# Interface edits in a minibinder against a RelE/ParE family toxin

The binder covers a largely hydrophobic patch, formed by helices and a neighbouring strand, on a type II toxin-antitoxin system RelE/ParE family toxin from Actinomycetota. All structures and binding outcomes here are predicted, not measured.

Target sequence: MQTFISVKYEVKFTGGALRDLDALPSAIAWAVLAFCDGPLAENSKRVGKALRNQLNGLHSARRGESRIIYRVDETVVTVDVVRIRHRAQAYQGKA

Starting 93-residue minibinder: SVMMEILVFPFSLLRRLGISVEVTTKMMDKLLEALKGVNPRTQLRRIFRITRRVFRRDFIEAAGGNEELFEEFLRQFEEFLDELQEELEAEAQ

Backbone model:
Amino acid sequence: MQTFISVKYEVKFTGGALRDLDALPSAIAWAVLAFCDGPLAENSKRVGKALRNQLNGLHSARRGESRIIYRVDETVVTVDVVRIRHRAQAYQGKA
Amino acid sequence: SVMMEILVFPFSLLRRLGISVEVTTKMMDKLLEALKGVNPRTQLRRIFRITRRVFRRDFIEAAGGNEELFEEFLRQFEEFLDELQEELEAEAQ
């Protein structure tokens, strides 16, 4: 008898996302990682929304003052975090 | 950075082994402070030793005295660092 609810996605970070994490205060970086390892990994399409130009296949989720920009690959069960934008940084990027 | 890439692994592993977000964050802050000045490209063995030293008490206390679980954490972290070492050495060639 087997009752598995869902497969938890493997979360990976691009070099850009790692640089974004480096730029955050450590407390915020850990909160973002906890969100990525928990809610994002478990429900990547539910916790965020597809961006308007879906040609890129990107999604955006909010965690406090941060936006997590990521790509979902259902075939290899991964979430690829591309950018992490804190409120101040997001304005610089003309989100 | 290479250091942030390294730090993502123990954060995630602590969470998978059942360490609460609050305790994980506290442990990671202690580790980040202890790793100041350490060069992640050349001192991975030192990073392992510092992590073992810094994490031991907090981990075992949070795990209800489960020293075996801490040894499992160390085994997986060491394996990760060994793989990273090989990648960095290949890069230097």

Binder helix 1 lays Met4, Glu5, Leu7, Val8 and Phe11 across target Phe13, Leu18, Leu21, Trp30, Leu33 and Ala34, while helix 2 also meets target Trp30 and Ala34. Binder Ser1 and Ser12 hydrogen-bond to target Asp22 and Asp37, respectively. Each binder mutant is compared with its parent, the best design so far.

## The Trp30 face and Leu18 edge of the target

Thr25Leu is predicted to be strongly deleterious. In the parent, this helix 2 threonine rests against target Trp30; the mutant cannot be placed on the target with confidence. Leucine may be too long for the space beside the indole ring.

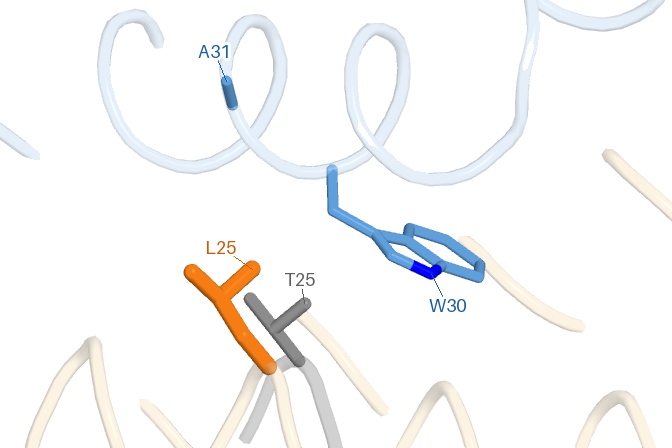
Thr25Leu, with the old side chain gray, the new one orange, and target Trp30 and Ala31 blue. Dashes in these pictures mark polar contacts in a single prediction; the text counts only contacts that most of the models share.

Glu5Arg is predicted to be neutral and is not retained. The helix 1 glutamate lies against target Leu18, which arginine only grazes. Charge seems to matter little here.

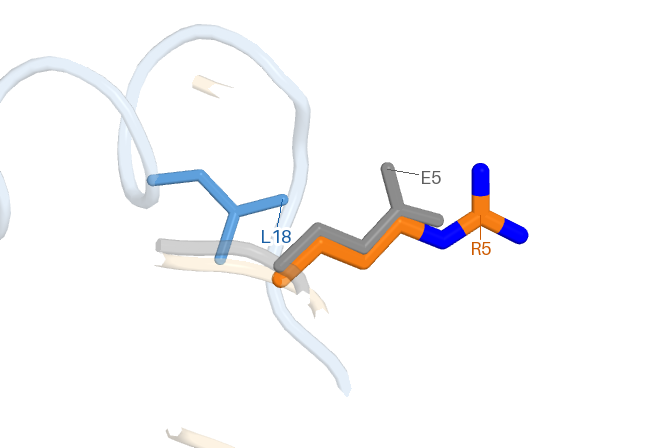
Glu5Arg beside target Leu18.

## The central hydrophobic patch

Ser1Tyr + Val8His + Met28Ile ranks far worse. The original residues engage target Asp22, Phe13 with Leu33, and Trp30, respectively, and no reliable complex emerges once they are replaced. Burying a polar histidine could be costly, but the edits cannot be separated.

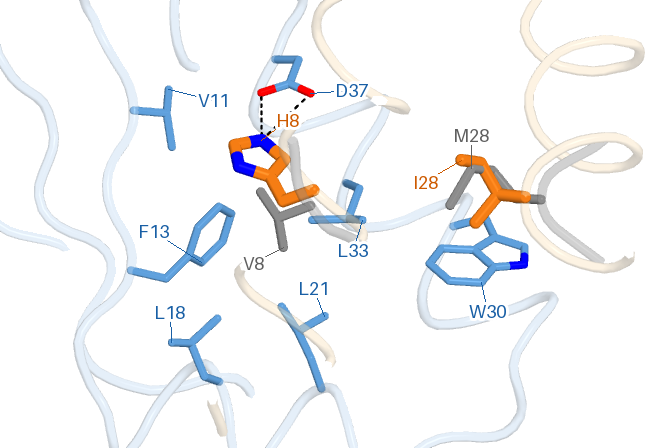
Val8His and Met28Ile with target Phe13, Trp30 and Leu33.

Predicted affinity falls sharply for Val8Ser + Ser12His + Met28Phe, and its placement is uncertain. The edits replace the hydrogen-bond partner of target Asp37 and side chains covering target Phe13, Leu33 and Trp30. Lost hydrophobic contact or crowding by the new rings could each contribute.

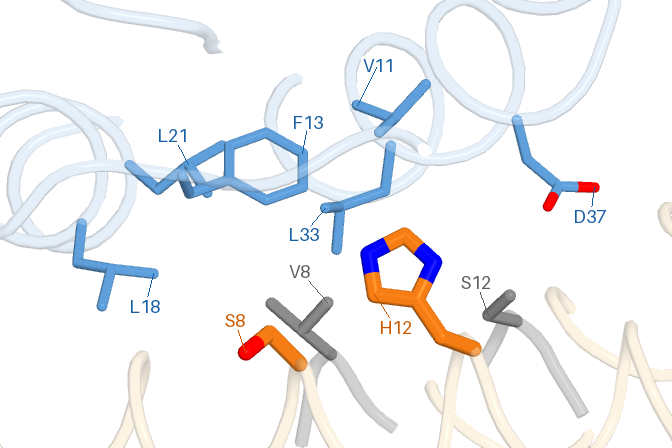
Val8Ser and Ser12His with target Phe13, Leu33 and Asp37.

Glu5Arg + Phe11Tyr + Val21Glu is a much poorer predicted binder. Tyrosine keeps the phenylalanine's contacts with target Trp30 and Ala34 but loses target Leu33. Binder positions 5 and 21 release target Leu18 and Ala34, and binder Ser12 loses its hydrogen bond. Since Glu5Arg alone is neutral, added polarity at position 11 or 21 is the likelier cause.

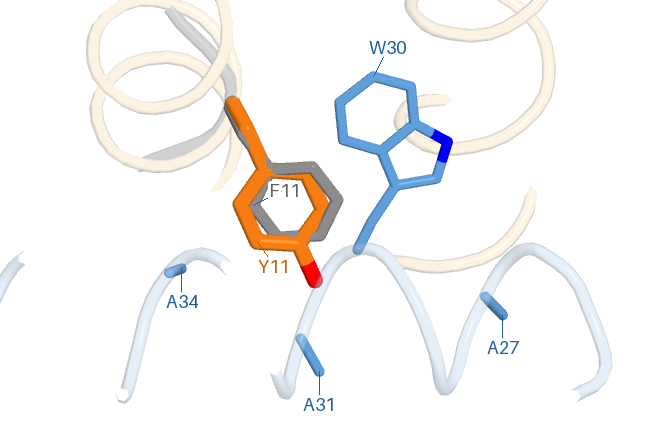
Phe11Tyr near target Trp30 and Ala34, with the parent laid onto the new pose.

Val8Phe underperforms in silico. The ring retains valine's contacts with target Phe13 and Leu33 and adds target Val11 and Asp37. Binder Met4 and Leu32 gain target Trp30, but Met4 leaves target Leu21 and Asp22, and binder Val21 leaves target Ala34. The extra bulk appears to disturb the surrounding fit.

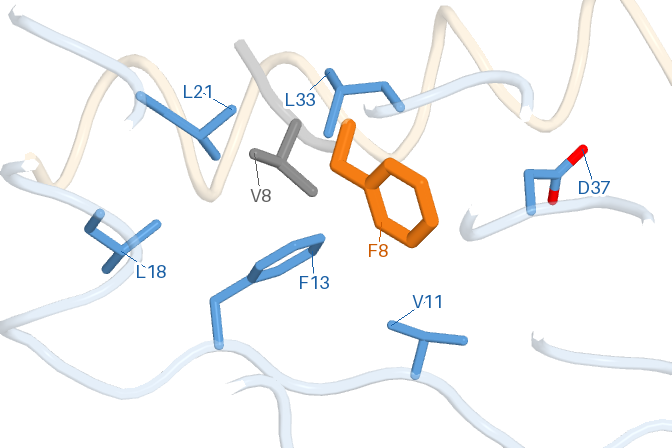
Val8Phe among target Val11, Phe13, Leu33 and Asp37.

## The binder's N-terminus, helix 1 and helix 3

Ser1Asn leaves predicted affinity about the same. Serine bonds to target Asp22 through both backbone and side chain; asparagine loses the backbone bond but still hydrogen-bonds to the aspartate and rests against it, apparently an even trade.

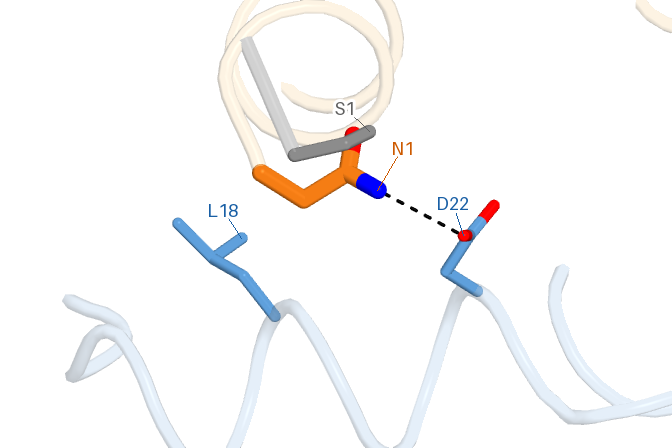
Ser1Asn near target Leu18 and Asp22.

Val8Ala ranks worse. Alanine still reaches target Leu33 but not target Phe13, and binder Met4 loses target Asp22. Together with Val8Phe, this suggests a site suited to a medium-sized hydrophobic side chain.

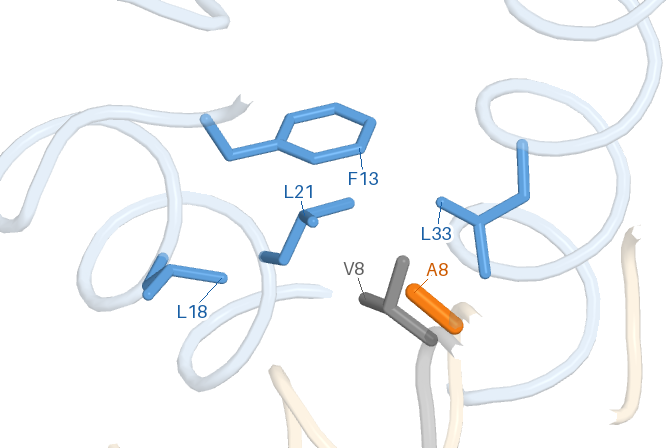
Val8Ala facing target Phe13 and Leu33.

Glu61Arg is neutral in silico. Neither side chain at this helix 3 position makes lasting contact with the target, which probably explains why the charge reversal is tolerated. The starting design remains the parent.

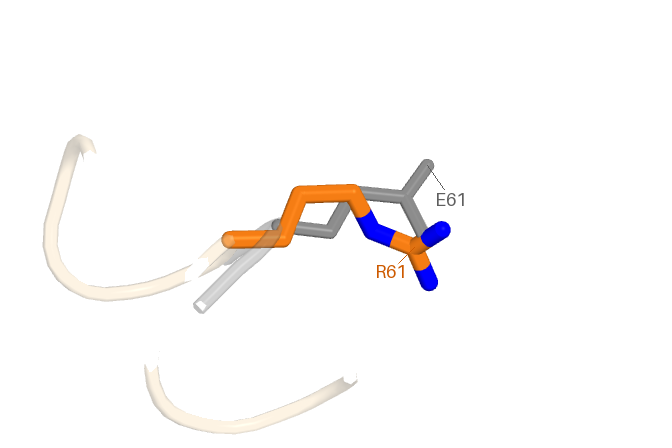
Glu61Arg, with no target residue close enough to draw.

Ser1Met is predicted to be beneficial and becomes the parent. Serine's hydrogen bonds to target Asp22 disappear, and methionine finds no stable partner. Instead, binder Val2 settles against that aspartate, while binder Met4 gains a backbone hydrogen bond to it and a contact with target Trp30. The benefit may therefore come indirectly, through a repositioned N-terminus.

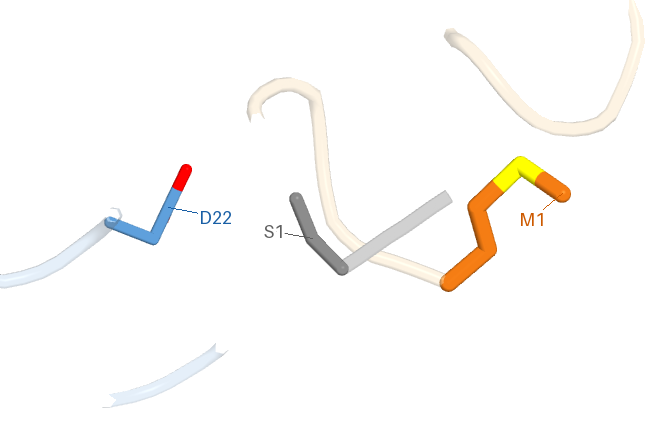
Ser1Met beside target Asp22.

## Along binder helix 1

With Phe11Arg, predicted affinity falls steeply. Phenylalanine spans target Trp30, Leu33 and Ala34, whereas the mutant has no well-defined binding mode. This single edit suggests that a flexible, charged side chain cannot replace the aromatic ring on so nonpolar a surface.

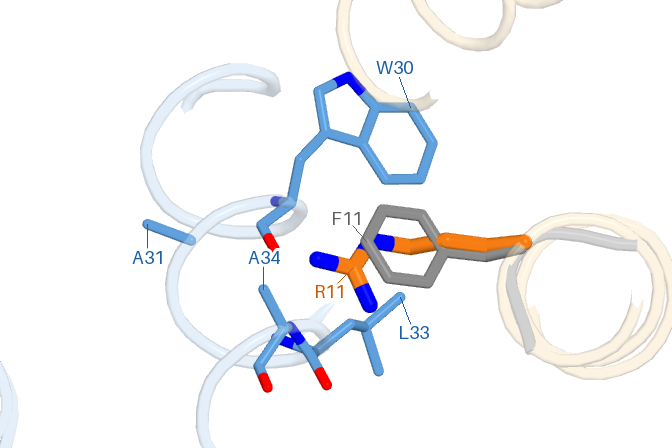
Phe11Arg laid onto the parent's pose, with target Trp30, Leu33 and Ala34.

Val8Ile + Phe11Lys + Leu32Tyr ranks far worse and yields no dependable complex. In the parent, Val8 and Phe11 cover the central patch, and Leu32 touches target Trp30. A positive charge at position 11 is again a plausible cause, so isoleucine at position 8 cannot be judged from this mutant.

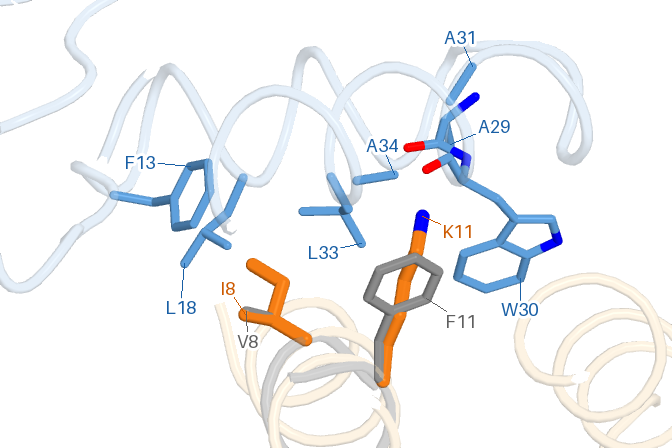
Phe11Lys and Val8Ile laid onto the parent's pose, with target Phe13, Trp30 and Leu33.

Leu17Phe ranks level with the parent and is not kept. Neither side chain consistently touches the target. Binder Arg15 gains a contact with target Asp37, without evident benefit.

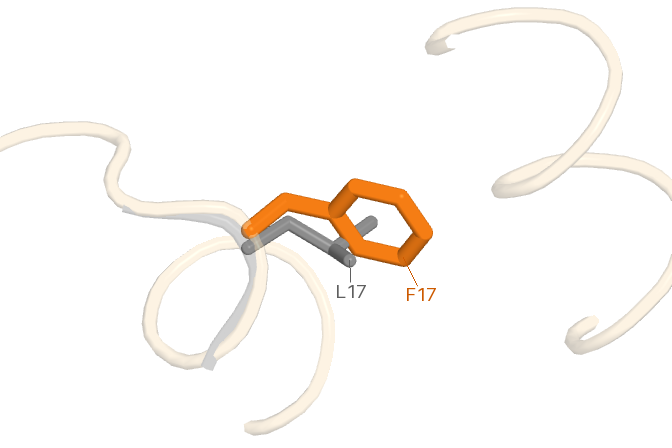
Leu17Phe, with no target residue within drawing range.

Glu5Arg + Pro10Ile + Asn39Asp outperforms the parent in silico, and all three edits are carried forward. Arginine keeps glutamate's contact with target Leu18, while binder positions 10 and 39, the latter in a loop, stay off the interface. Binder Met1, Met4 and Arg15 gain target Arg19, Leu18 and Asp37, respectively, and the Val2 and Met4 contacts acquired with Ser1Met are lost. Proline lacks the backbone NH that helices use for hydrogen bonding, so its removal may steady helix 1, although no mutant isolates that edit.

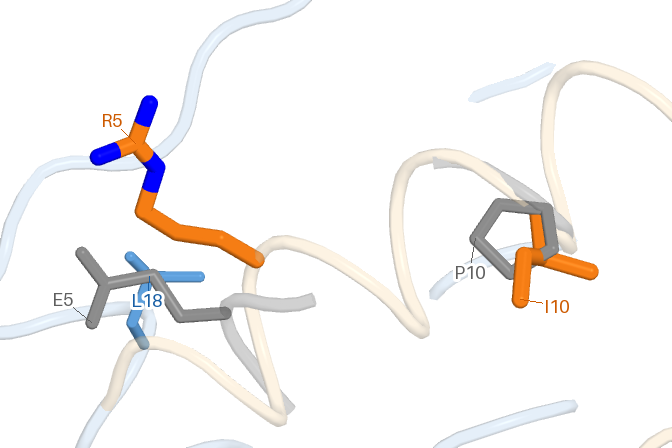
Glu5Arg and Pro10Ile with target Leu18.

## Target Trp30 and the acidic flanks

Met28Arg is a far poorer predicted binder. The helix 2 methionine lies against target Trp30, and with arginine the binder has no credible placement. The edit probably forces a charge into a hydrophobic environment.

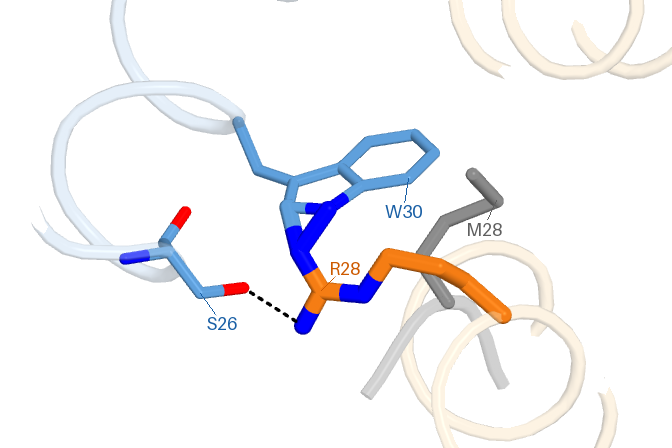
Met28Arg near target Ser26 and Trp30.

Arg5Leu + Ser12Arg + Thr25Asp is predicted to be highly deleterious. The parent's Ser12 now only brushes target Asp37, whereas arginine forms a salt bridge with it and a hydrogen bond to the backbone of target Val11. Binder positions 5 and 25 still touch target Leu18 and Trp30, but binder Arg15 loses target Asp37 and binder Val21 loses target Ala34. The new arginine may merely displace Arg15, and aspartate may be costly beside the indole; neither effect is tested alone.

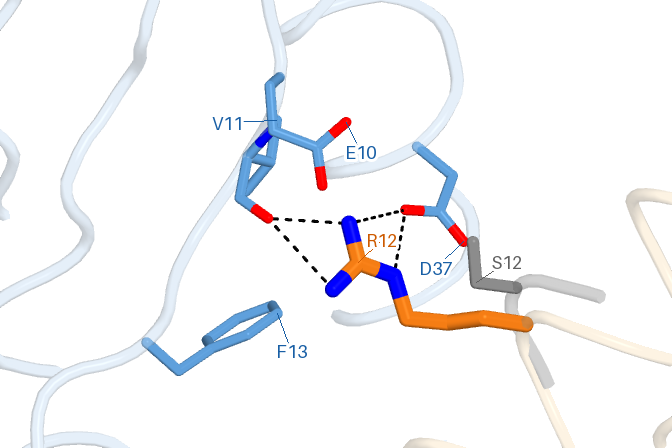
Ser12Arg with target Val11, Phe13 and Asp37.

Met4Arg + Arg15Gln + Leu32Met underperforms by a wide margin in silico. Binder position 4 gains a salt bridge to target Asp22 but gives up target Leu18 and Leu21. Glutamine touches target Asp37 without Arg15's salt bridge, and binder Met32 meets target Trp30 more fully than leucine does. The losses plausibly outweigh the gains, though each edit's share is unknown.

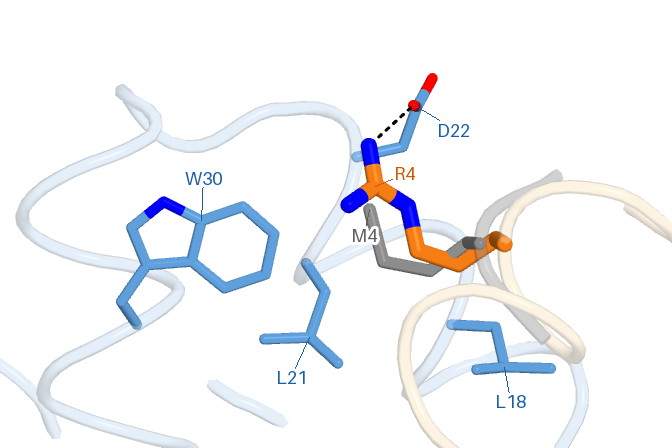
Met4Arg among target Leu18, Leu21 and Asp22.

Met1Ala is predicted to be neutral, so the parent stands. Alanine retains methionine's contacts with target Leu18 and Arg19 and loses target Gly15. A long side chain seems unnecessary here, consistent with an indirect effect of Ser1Met.

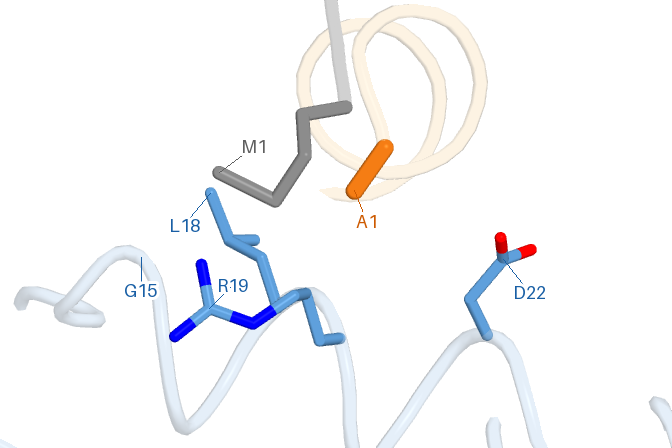
Met1Ala near target Gly15, Leu18 and Arg19.

## The whole interface

The best design overall carries Ser1Met + Glu5Arg + Pro10Ile + Asn39Asp. It ranks better than the starting design, and its interface is predicted with confidence.

Final sequence: MVMMRILVFIFSLLRRLGISVEVTTKMMDKLLEALKGVDPRTQLRRIFRITRRVFRRDFIEAAGGNEELFEEFLRQFEEFLDELQEELEAEAQ

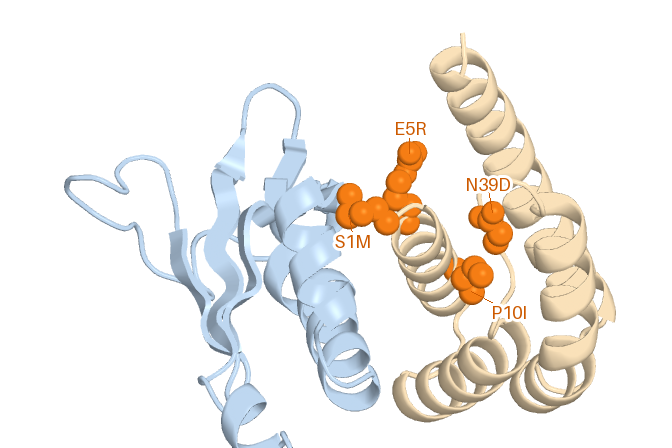
The final complex, with the target pale blue, the binder pale orange and side chains that differ from the start as orange spheres.

The predictions favor a closely fitted hydrophobic core: medium-sized valine at binder position 8 against target Phe13 and Leu33, phenylalanine at 11 across target Trp30, Leu33 and Ala34, and methionine at 28 with compact threonine at 25 against target Trp30. Binder Leu7 and the hydrogen-bonding Asp29 also engage that tryptophan but are untested. Combined edits suggest, less firmly, keeping binder positions 4 and 21 nonpolar, retaining Arg15 opposite target Asp37, and leaving proline out of helix 1.

Binder positions 1, 5, 17 and 61 tolerate the single edits tried. The predictions disfavor positive charge at 11 or 28, leucine at 25, and a much larger or smaller residue at 8. New salt bridges at the rim do not rescue mutants that also give up hydrophobic contacts.